# Minibinder mutations at a Rhodobacterales hydrolase domain

A loop leucine marked the site on the target, a beta-lactamase hydrolase domain-containing protein from Rhodobacterales. Two helices of a 93-residue minibinder met at this residue.

Target sequence: MDIKTITDTYAVSAQIEPNDVQALVDAGFTTVICNRPDSEVPPALQAAEIKAAVEAAGLKFVINPVVHGQLTQDILDIQAREIETATGKCFAYCASGNRS

Starting binder: SSEELEREFLRKLNKLAKKRPASATKLGMIFTMMQEGLEEQRQAGGAHEEYYEAFYRNAIALAEALAERETNPEVKRLIEFLIELMKRKIRSQ

Structure prediction before any mutation:
């Protein structure tokens, strides 16, 4: 898992797997944002599967998908609000890091 | 150079994040999306020109809309820096 730090409270990466969640806990992340539409991923990595692992570890999971270069004001607002209200750091993931 | 400008933008973005995390997040998302679209197109040998042109235009238009609504001069200047940086990167592609 290759994390790109954007700010002191916000980092991004490509697709994660359920086993990656413990590293996010250890690094102080409290919210995981999925910017990836399910249509881009195999079933084992779809939002519901990652959500289950994230929430089992006690972290918040947010779905805010960015479809093929369609970044909107609503998507920006949701992302910003989650970062503003998180108790710790926010982590967002997308496909190859294209939309986070 | 383009790399020097990018490092300066990211330095200013991190400083802004301490005072205005919502604004910094929005700019960070636009920057990251643009940078990764450019890399994808480069890896594809410059293919899919129409798709990537729309992609870049969307990112720039969103930043321009943020700048028009922004009332804080420091934030507005950083949005304008991002817009110029993105335009330079697209031109040098």
């Amino acid at each position: 898992m290759d994390i790109k730090t954007i700010t002191d409270t916000y980092a991004v990466s490509a697709q994660i797997e359920p086993n990656d969640v413990q590293a996010l806990v250890d690094a102080g992340f409290t919210t995981v944002i999925c910017n990836r539409p399910d249509s881009e991923v195999p079933p084992a990595l779809q939002a519901a599967e990652i959500k289950a692992a994230v929430e089992a570890a006690g972290l918040k999971f947010v779905i805010n998908p960015v479809v093929h270069g369609q970044l909107t004001q609503d998507i920006l607002d949701i992302q910003a609000r989650e970062i503003e209200t998180a108790t710790g750091k926010c982590f967002a993931y997308c496909a190859s890091g294209n939309r986070s | 150079s383009s790399e020097e400008l990018e490092r300066e933008f990211l330095r200013k973005l991190n400083k802004l994040a301490k005072k205005r995390p919502a604004s910094a997040t929005k700019l960070g998302m636009i920057f990251t999306m643009m940078q990764e679209g450019l890399e994808e197109q480069r890896q594809a040998g410059g293919a899919h020109e129409e798709y990537y042109e729309a992609f870049y235009r969307n990112a720039i238009a969103l930043a321009e809309a943020l700048a028009e609504r922004e009332t804080n001069p420091e934030v507005k200047r950083l949005i304008e820096f991002l817009i110029e940086l993105m335009k330079r990167k697209i031109r040098s592609q």

Nothing was measured in the laboratory; all structures and binding effects were computed. Initially, binder helices 2 and 3 covered that leucine, target L71, and the adjoining helix around L76, while helix 1 lay beside target T7 and D8. Each design was built on and compared with the incumbent, the best design so far. All mutations were in the binder.

## 1. A17I/M33F

Binder A17 (helix 1) rested against target T7, and M33 (helix 2) against target L71. Introduced into the incumbent, A17I/M33F produced no net change in predicted binding and was not retained. The larger side chains added contacts with target I6 and G69, respectively, without evident benefit.

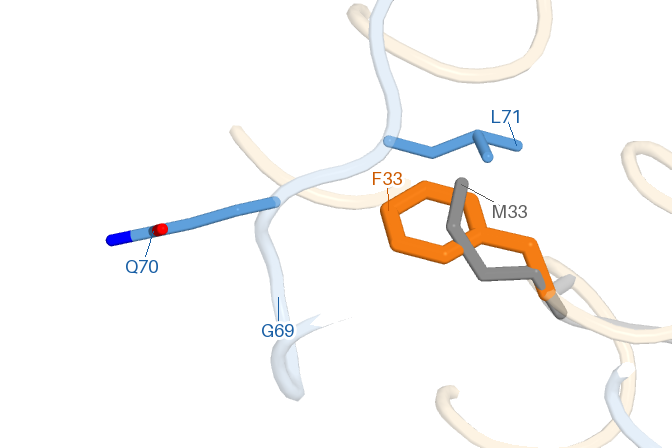
M33F near target G69, Q70 and L71, with the old binder overlaid on the new pose (old side chain gray, new orange, target blue). In every panel, a dashed line is a polar contact in that particular model; the text counts only contacts that most of the models share.

## 2. E36S/N58Q

Binder E36 (helix 2) touched target N98, and N58 (helix 3) hydrogen-bonded to the target L71 backbone. The E36S/N58Q variant was predicted to bind worse and was dropped. Serine still touched N98, while the longer glutamine bonded to the target G69 backbone instead. Either mutation could have been responsible.

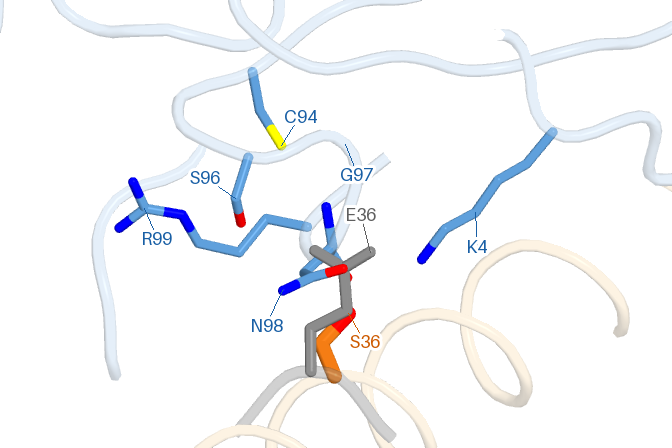
E36S near target C94, S96, N98 and R99.

## 3. M33D/E36T

In helix 2, binder M33 contacted target L71 and E36 contacted target N98. Computed against the incumbent, M33D/E36T was flat for binding and was set aside. The pose shifted: aspartate kept the L71 contact and hydrogen-bonded to the target G69 backbone, while threonine met target H68. A new salt bridge from binder R69 to target D77 may have offset lost helix 1 contacts.

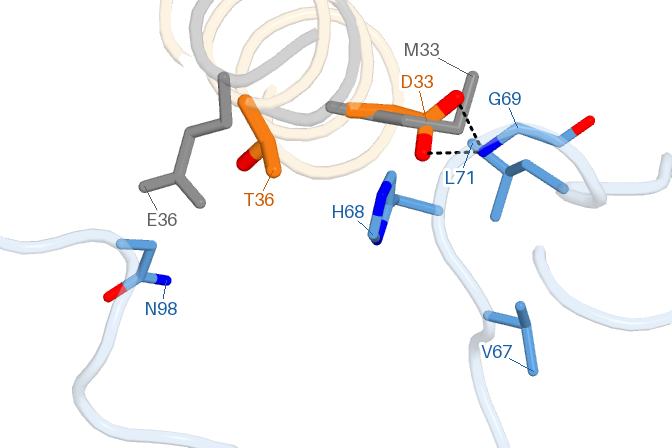
M33D/E36T near target H68, G69, L71 and N98, with the old binder overlaid on the new pose.

## 4. E40L

Binder E40 (helix 2) hydrogen-bonded to target N98. Variant E40L was classed as preserving predicted affinity and was not kept. Leucine could not form that bond and only grazed target S96, suggesting that the bond contributed little.

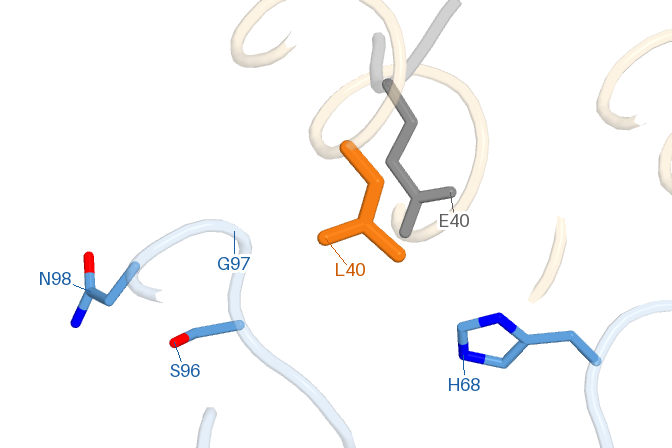
E40L near target H68, S96, G97 and N98.

## 5. L13F

Binder L13 (helix 1) made marginal contact with target I6. L13F gave no appreciable change in modelled binding, and the incumbent stood. The ring found no stable partner, and contacts elsewhere were both gained and lost, consistent with a peripheral position.

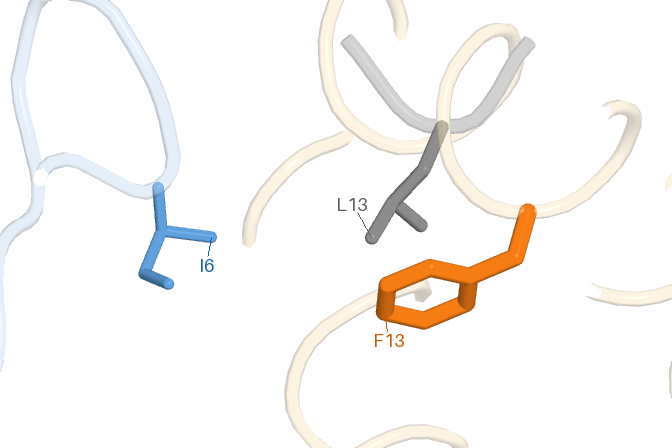
L13F near target I6.

## 6. N14Q/L66I

Binder N14 (helix 1) hydrogen-bonded to the target D8 backbone, and L66 (helix 3) brushed target Q73 and L76. Applied to this binder, N14Q/L66I was predicted to be beneficial and became the incumbent. Glutamine bonded to the target I6 backbone, isoleucine remained marginal, and binder K18 gained a salt bridge to target D8. Better anchoring of helix 1 was plausible, but neither mutation was tested alone.

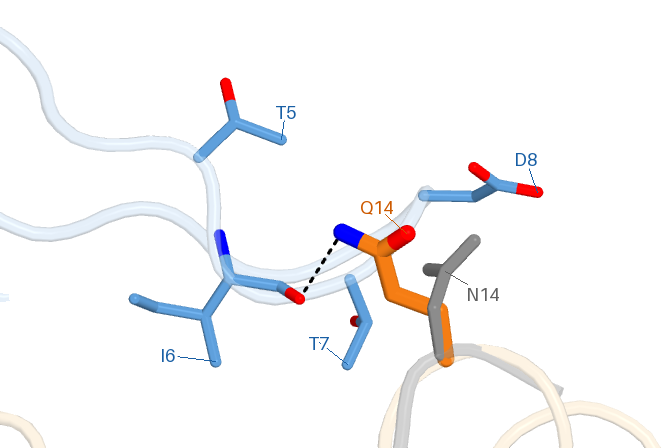
N14Q near target T5, I6, T7 and D8.

## 7. T25I

Binder T25 (helix 2) lay against Q79, A80 and I83 on the target helix. Introduced into the incumbent, T25I produced a loss in predicted binding and was discarded. Isoleucine reached target Y10 but left A80. The K18 salt bridge, the N58 backbone bond and binder T32's contact with target I6 also disappeared, suggesting that this design accommodated the extra bulk poorly.

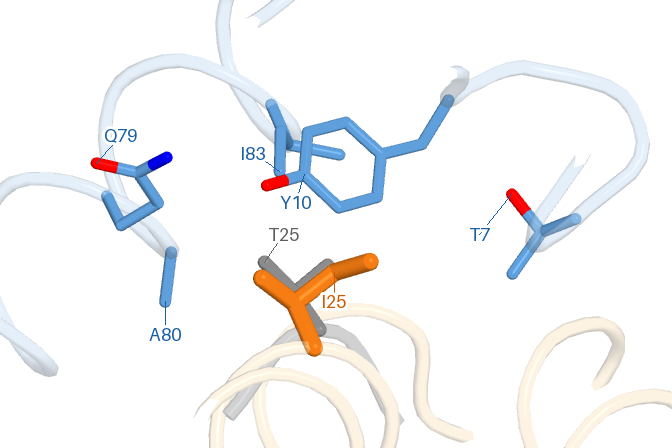
T25I near target Y10, Q79, A80 and I83.

## 8. K26M

Binder K26 (helix 2) lay across target L76, D77 and A80, forming a salt bridge with D77. The K26M variant was expected to bind far worse and was dropped. Methionine retained only the L76 contact. Although similar in length, it lacked the positive charge, and losing the salt bridge probably contributed.

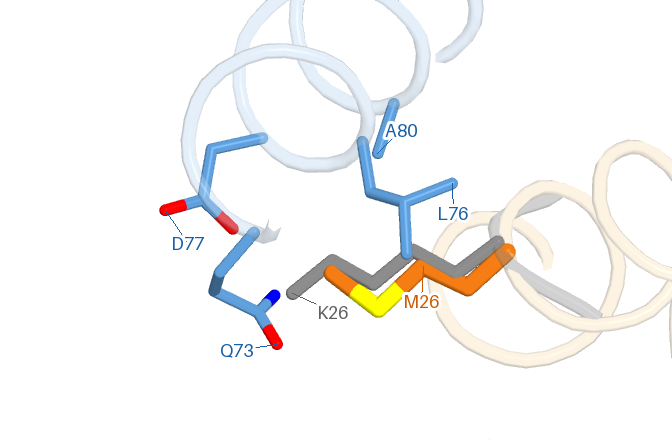
K26M near target Q73, L76, D77 and A80.

## 9. Y56N

Binder Y56 (helix 3) had no consistent contact with the target. The computed outcome for Y56N was positive for binding, and it joined N14Q/L66I in the incumbent. Asparagine also stayed clear of the target. Binder M33 gained a contact with target N35 and binder L62 lost one with target Q73, but these changes did not clearly explain the gain.

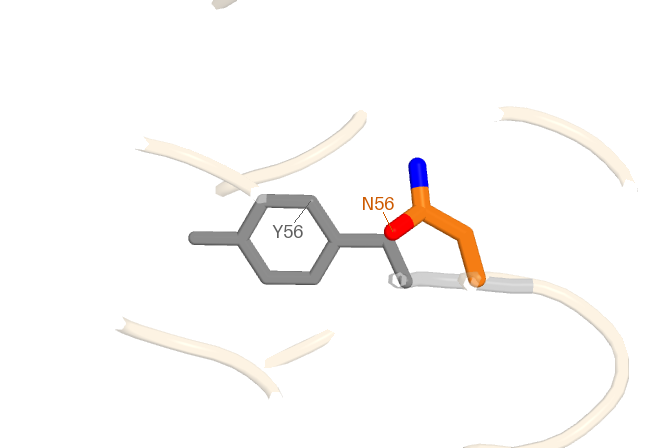
Y56N, with no target residue close enough to be drawn.

## 10. Q14D

In the current model, binder Q14 (helix 1) touched target T7 and D8, hydrogen-bonding to the backbone and side chain of D8. Variant Q14D was predicted to be affinity-lowering and was rejected. Aspartate kept a backbone bond but placed its negative charge beside that of D8, a likely source of repulsion.

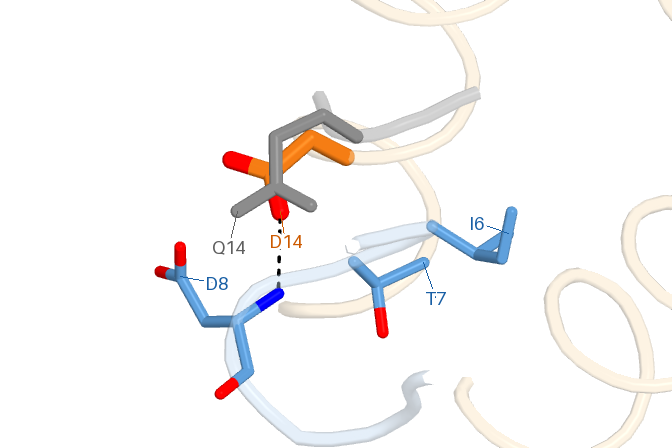
Q14D near target I6, T7 and D8.

## 11. E40M

Binder E40 (helix 2) now formed a salt bridge with target R99. E40M left computed binding about the same and was not adopted. Methionine exchanged the charge pair for contact with target A95. As with E40L, this position appeared not to need a polar partner.

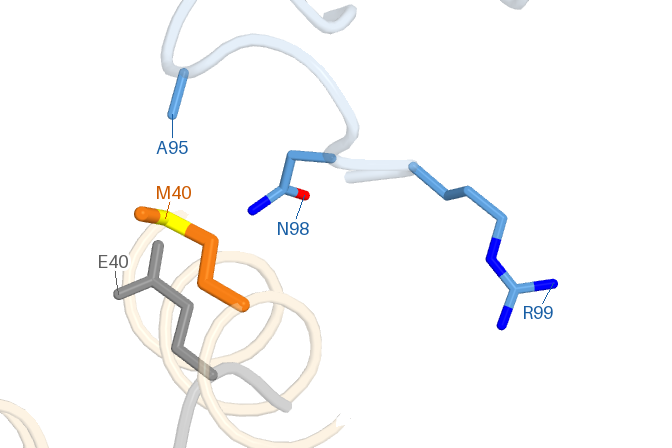
E40M near target A95, N98 and R99.

## 12. T25I

Binder T25 (helix 2) still contacted target Q79, A80 and I83. Applied to the incumbent now carrying Y56N, T25I was predicted to be beneficial and was carried forward. Isoleucine kept all three contacts and added target Y10, plausibly burying more nonpolar surface. The contact losses of design 7 did not recur, so the benefit apparently depended on the surrounding sequence.

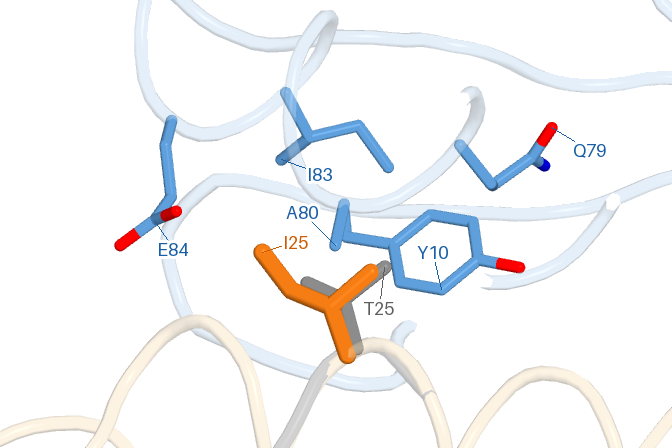
T25I near target Y10, Q79, A80, I83 and E84.

## 13. M29A

Binder M29 (helix 2) nestled among target L71, I75, L76 and Q79. Introduced into the incumbent, M29A produced a large loss in predicted binding and was discarded. Alanine reached only Q79, and binder I25 lost target Y10 and Q79. The truncation probably left the central hydrophobic patch unfilled.

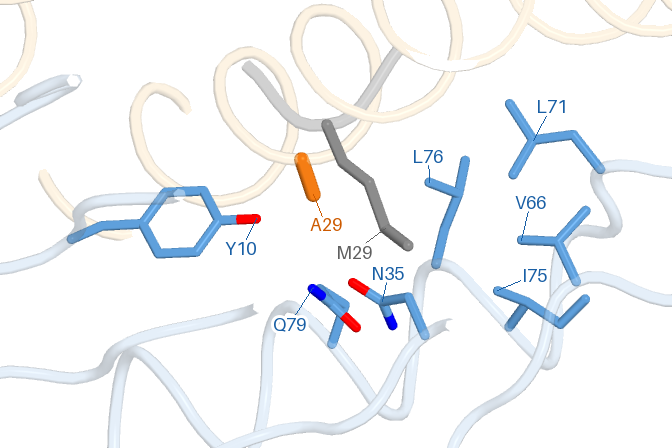
M29A near target L71, I75, L76 and Q79.

## 14. E36N

Binder E36 (helix 2) now rested on target C94. The E36N variant bound far worse in the prediction and was dropped. Asparagine only skimmed target C94, S96 and R99, and binder Q14 and P21 lost their links to target I6 and E84. Shorter reach may have mattered here, although the earlier M33D/E36T design had tolerated a short residue in a shifted pose.

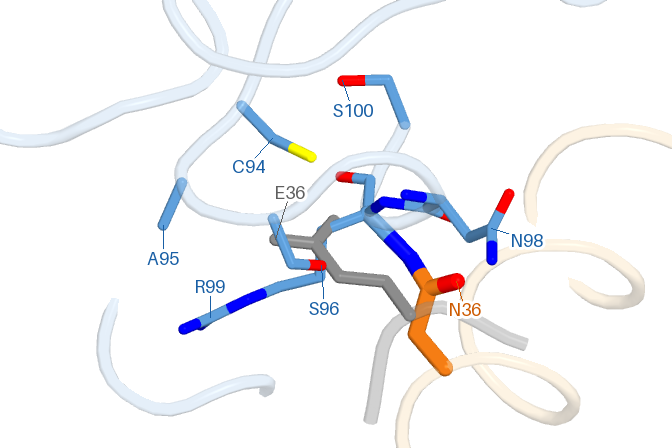
E36N near target C94, S96, N98 and R99.

## 15. T32A/E36S

In helix 2, binder T32 touched target I6 and V12, and E36 touched target C94. Computed against the incumbent, T32A/E36S was strongly negative for binding and was rejected. Alanine kept only V12, and serine made faint contact with target C94 and A95. Both truncations thinned the packing, but their effects could not be separated.

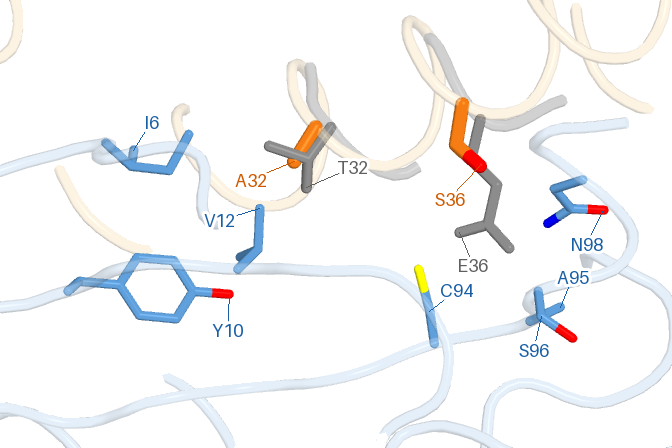
T32A/E36S near target I6, V12, C94 and A95.

## 16. A22R

Binder A22 (helix 2) sat at the fringe of target A80 and E84. Variant A22R was classed as affinity-preserving in the model and was not retained. Arginine lay against A80 and formed salt bridges with target D77 and E84, while binder P21 lost E84. The new charge pairs may have barely repaid the cost of displacing water and ordering a flexible side chain.

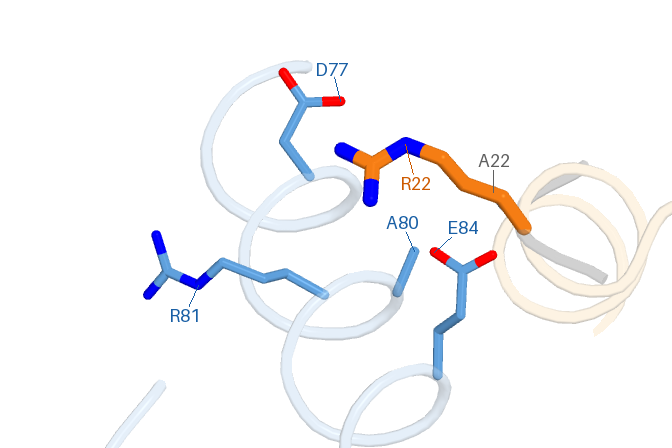
A22R near target D77, A80, R81 and E84.

## 17. K26R

Binder K26 (helix 2) still spanned target L76, D77 and A80 and paired with the D77 charge. K26R gave a much worse predicted binder, and the incumbent stood. Arginine preserved the salt bridge and the L76 and A80 contacts, so the modest contact changes did not explain so large a loss. Together with K26M, this suggested that lysine's shape mattered as well as its charge.

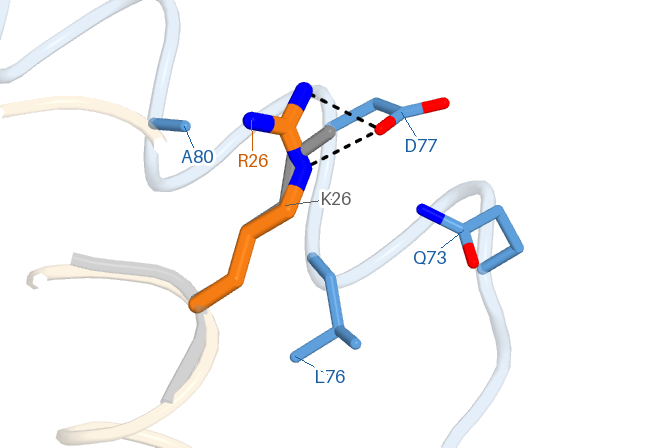
K26R near target Q73, L76, D77 and A80.

## 18. A17R

Binder A17 (helix 1) lay against target T7. Applied to this binder, A17R was predicted to be strongly detrimental and was discarded. Arginine touched target I6 and T7, but the pose shifted and binder Q14, P21 and I25 lost contacts. Because isoleucine had been tolerated alongside M33F, arginine's length or charge was a likelier cause than enlargement alone.

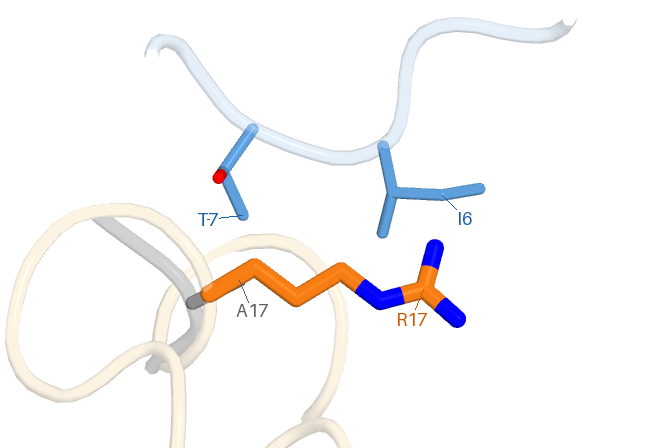
A17R near target I6 and T7, with the old binder overlaid on the new pose.

## Final design and site preferences

The best design carried N14Q/T25I/Y56N/L66I. It was predicted to bind far better than the starting binder, with a confidently modelled interface.

Final binder: SSEELEREFLRKLQKLAKKRPASAIKLGMIFTMMQEGLEEQRQAGGAHEEYYEAFNRNAIALAEAIAERETNPEVKRLIEFLIELMKRKIRSQ

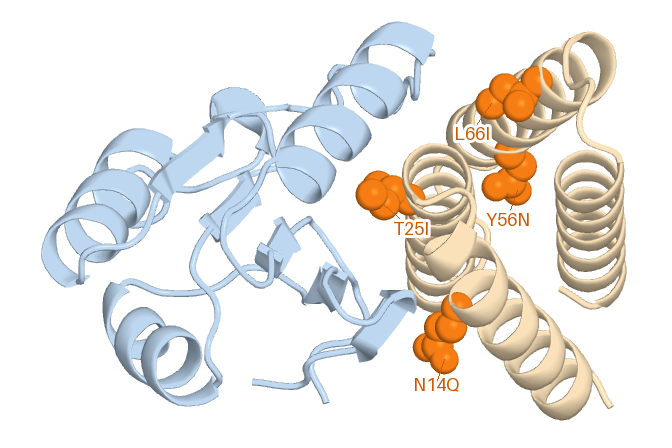
The final complex, with the target pale blue, the binder pale orange and side chains differing from the start as orange spheres.

The predictions favored an interface carried by binder helix 2, with a long hydrophobic residue at 29 filling the patch formed by target L71, I75 and L76, and lysine at 26 pairing with target D77. Isoleucine at 25 linked target Y10 to the target helix, but helped only once Y56N was present. Binder I30, M33 and L62 also covered target L71, and N58 bonded to its backbone.

At the edges, the predictions favored a neutral amide at binder position 14, alanine at 17, and keeping T32 and E36 against target I6, V12 and C94. Position 40 was permissive, and extra salt bridges from position 22 brought no gain. The models argued against truncating M29, shortening E36 in the final pose, replacing K26 even with arginine, introducing arginine at 17, or placing an acidic residue beside target D8.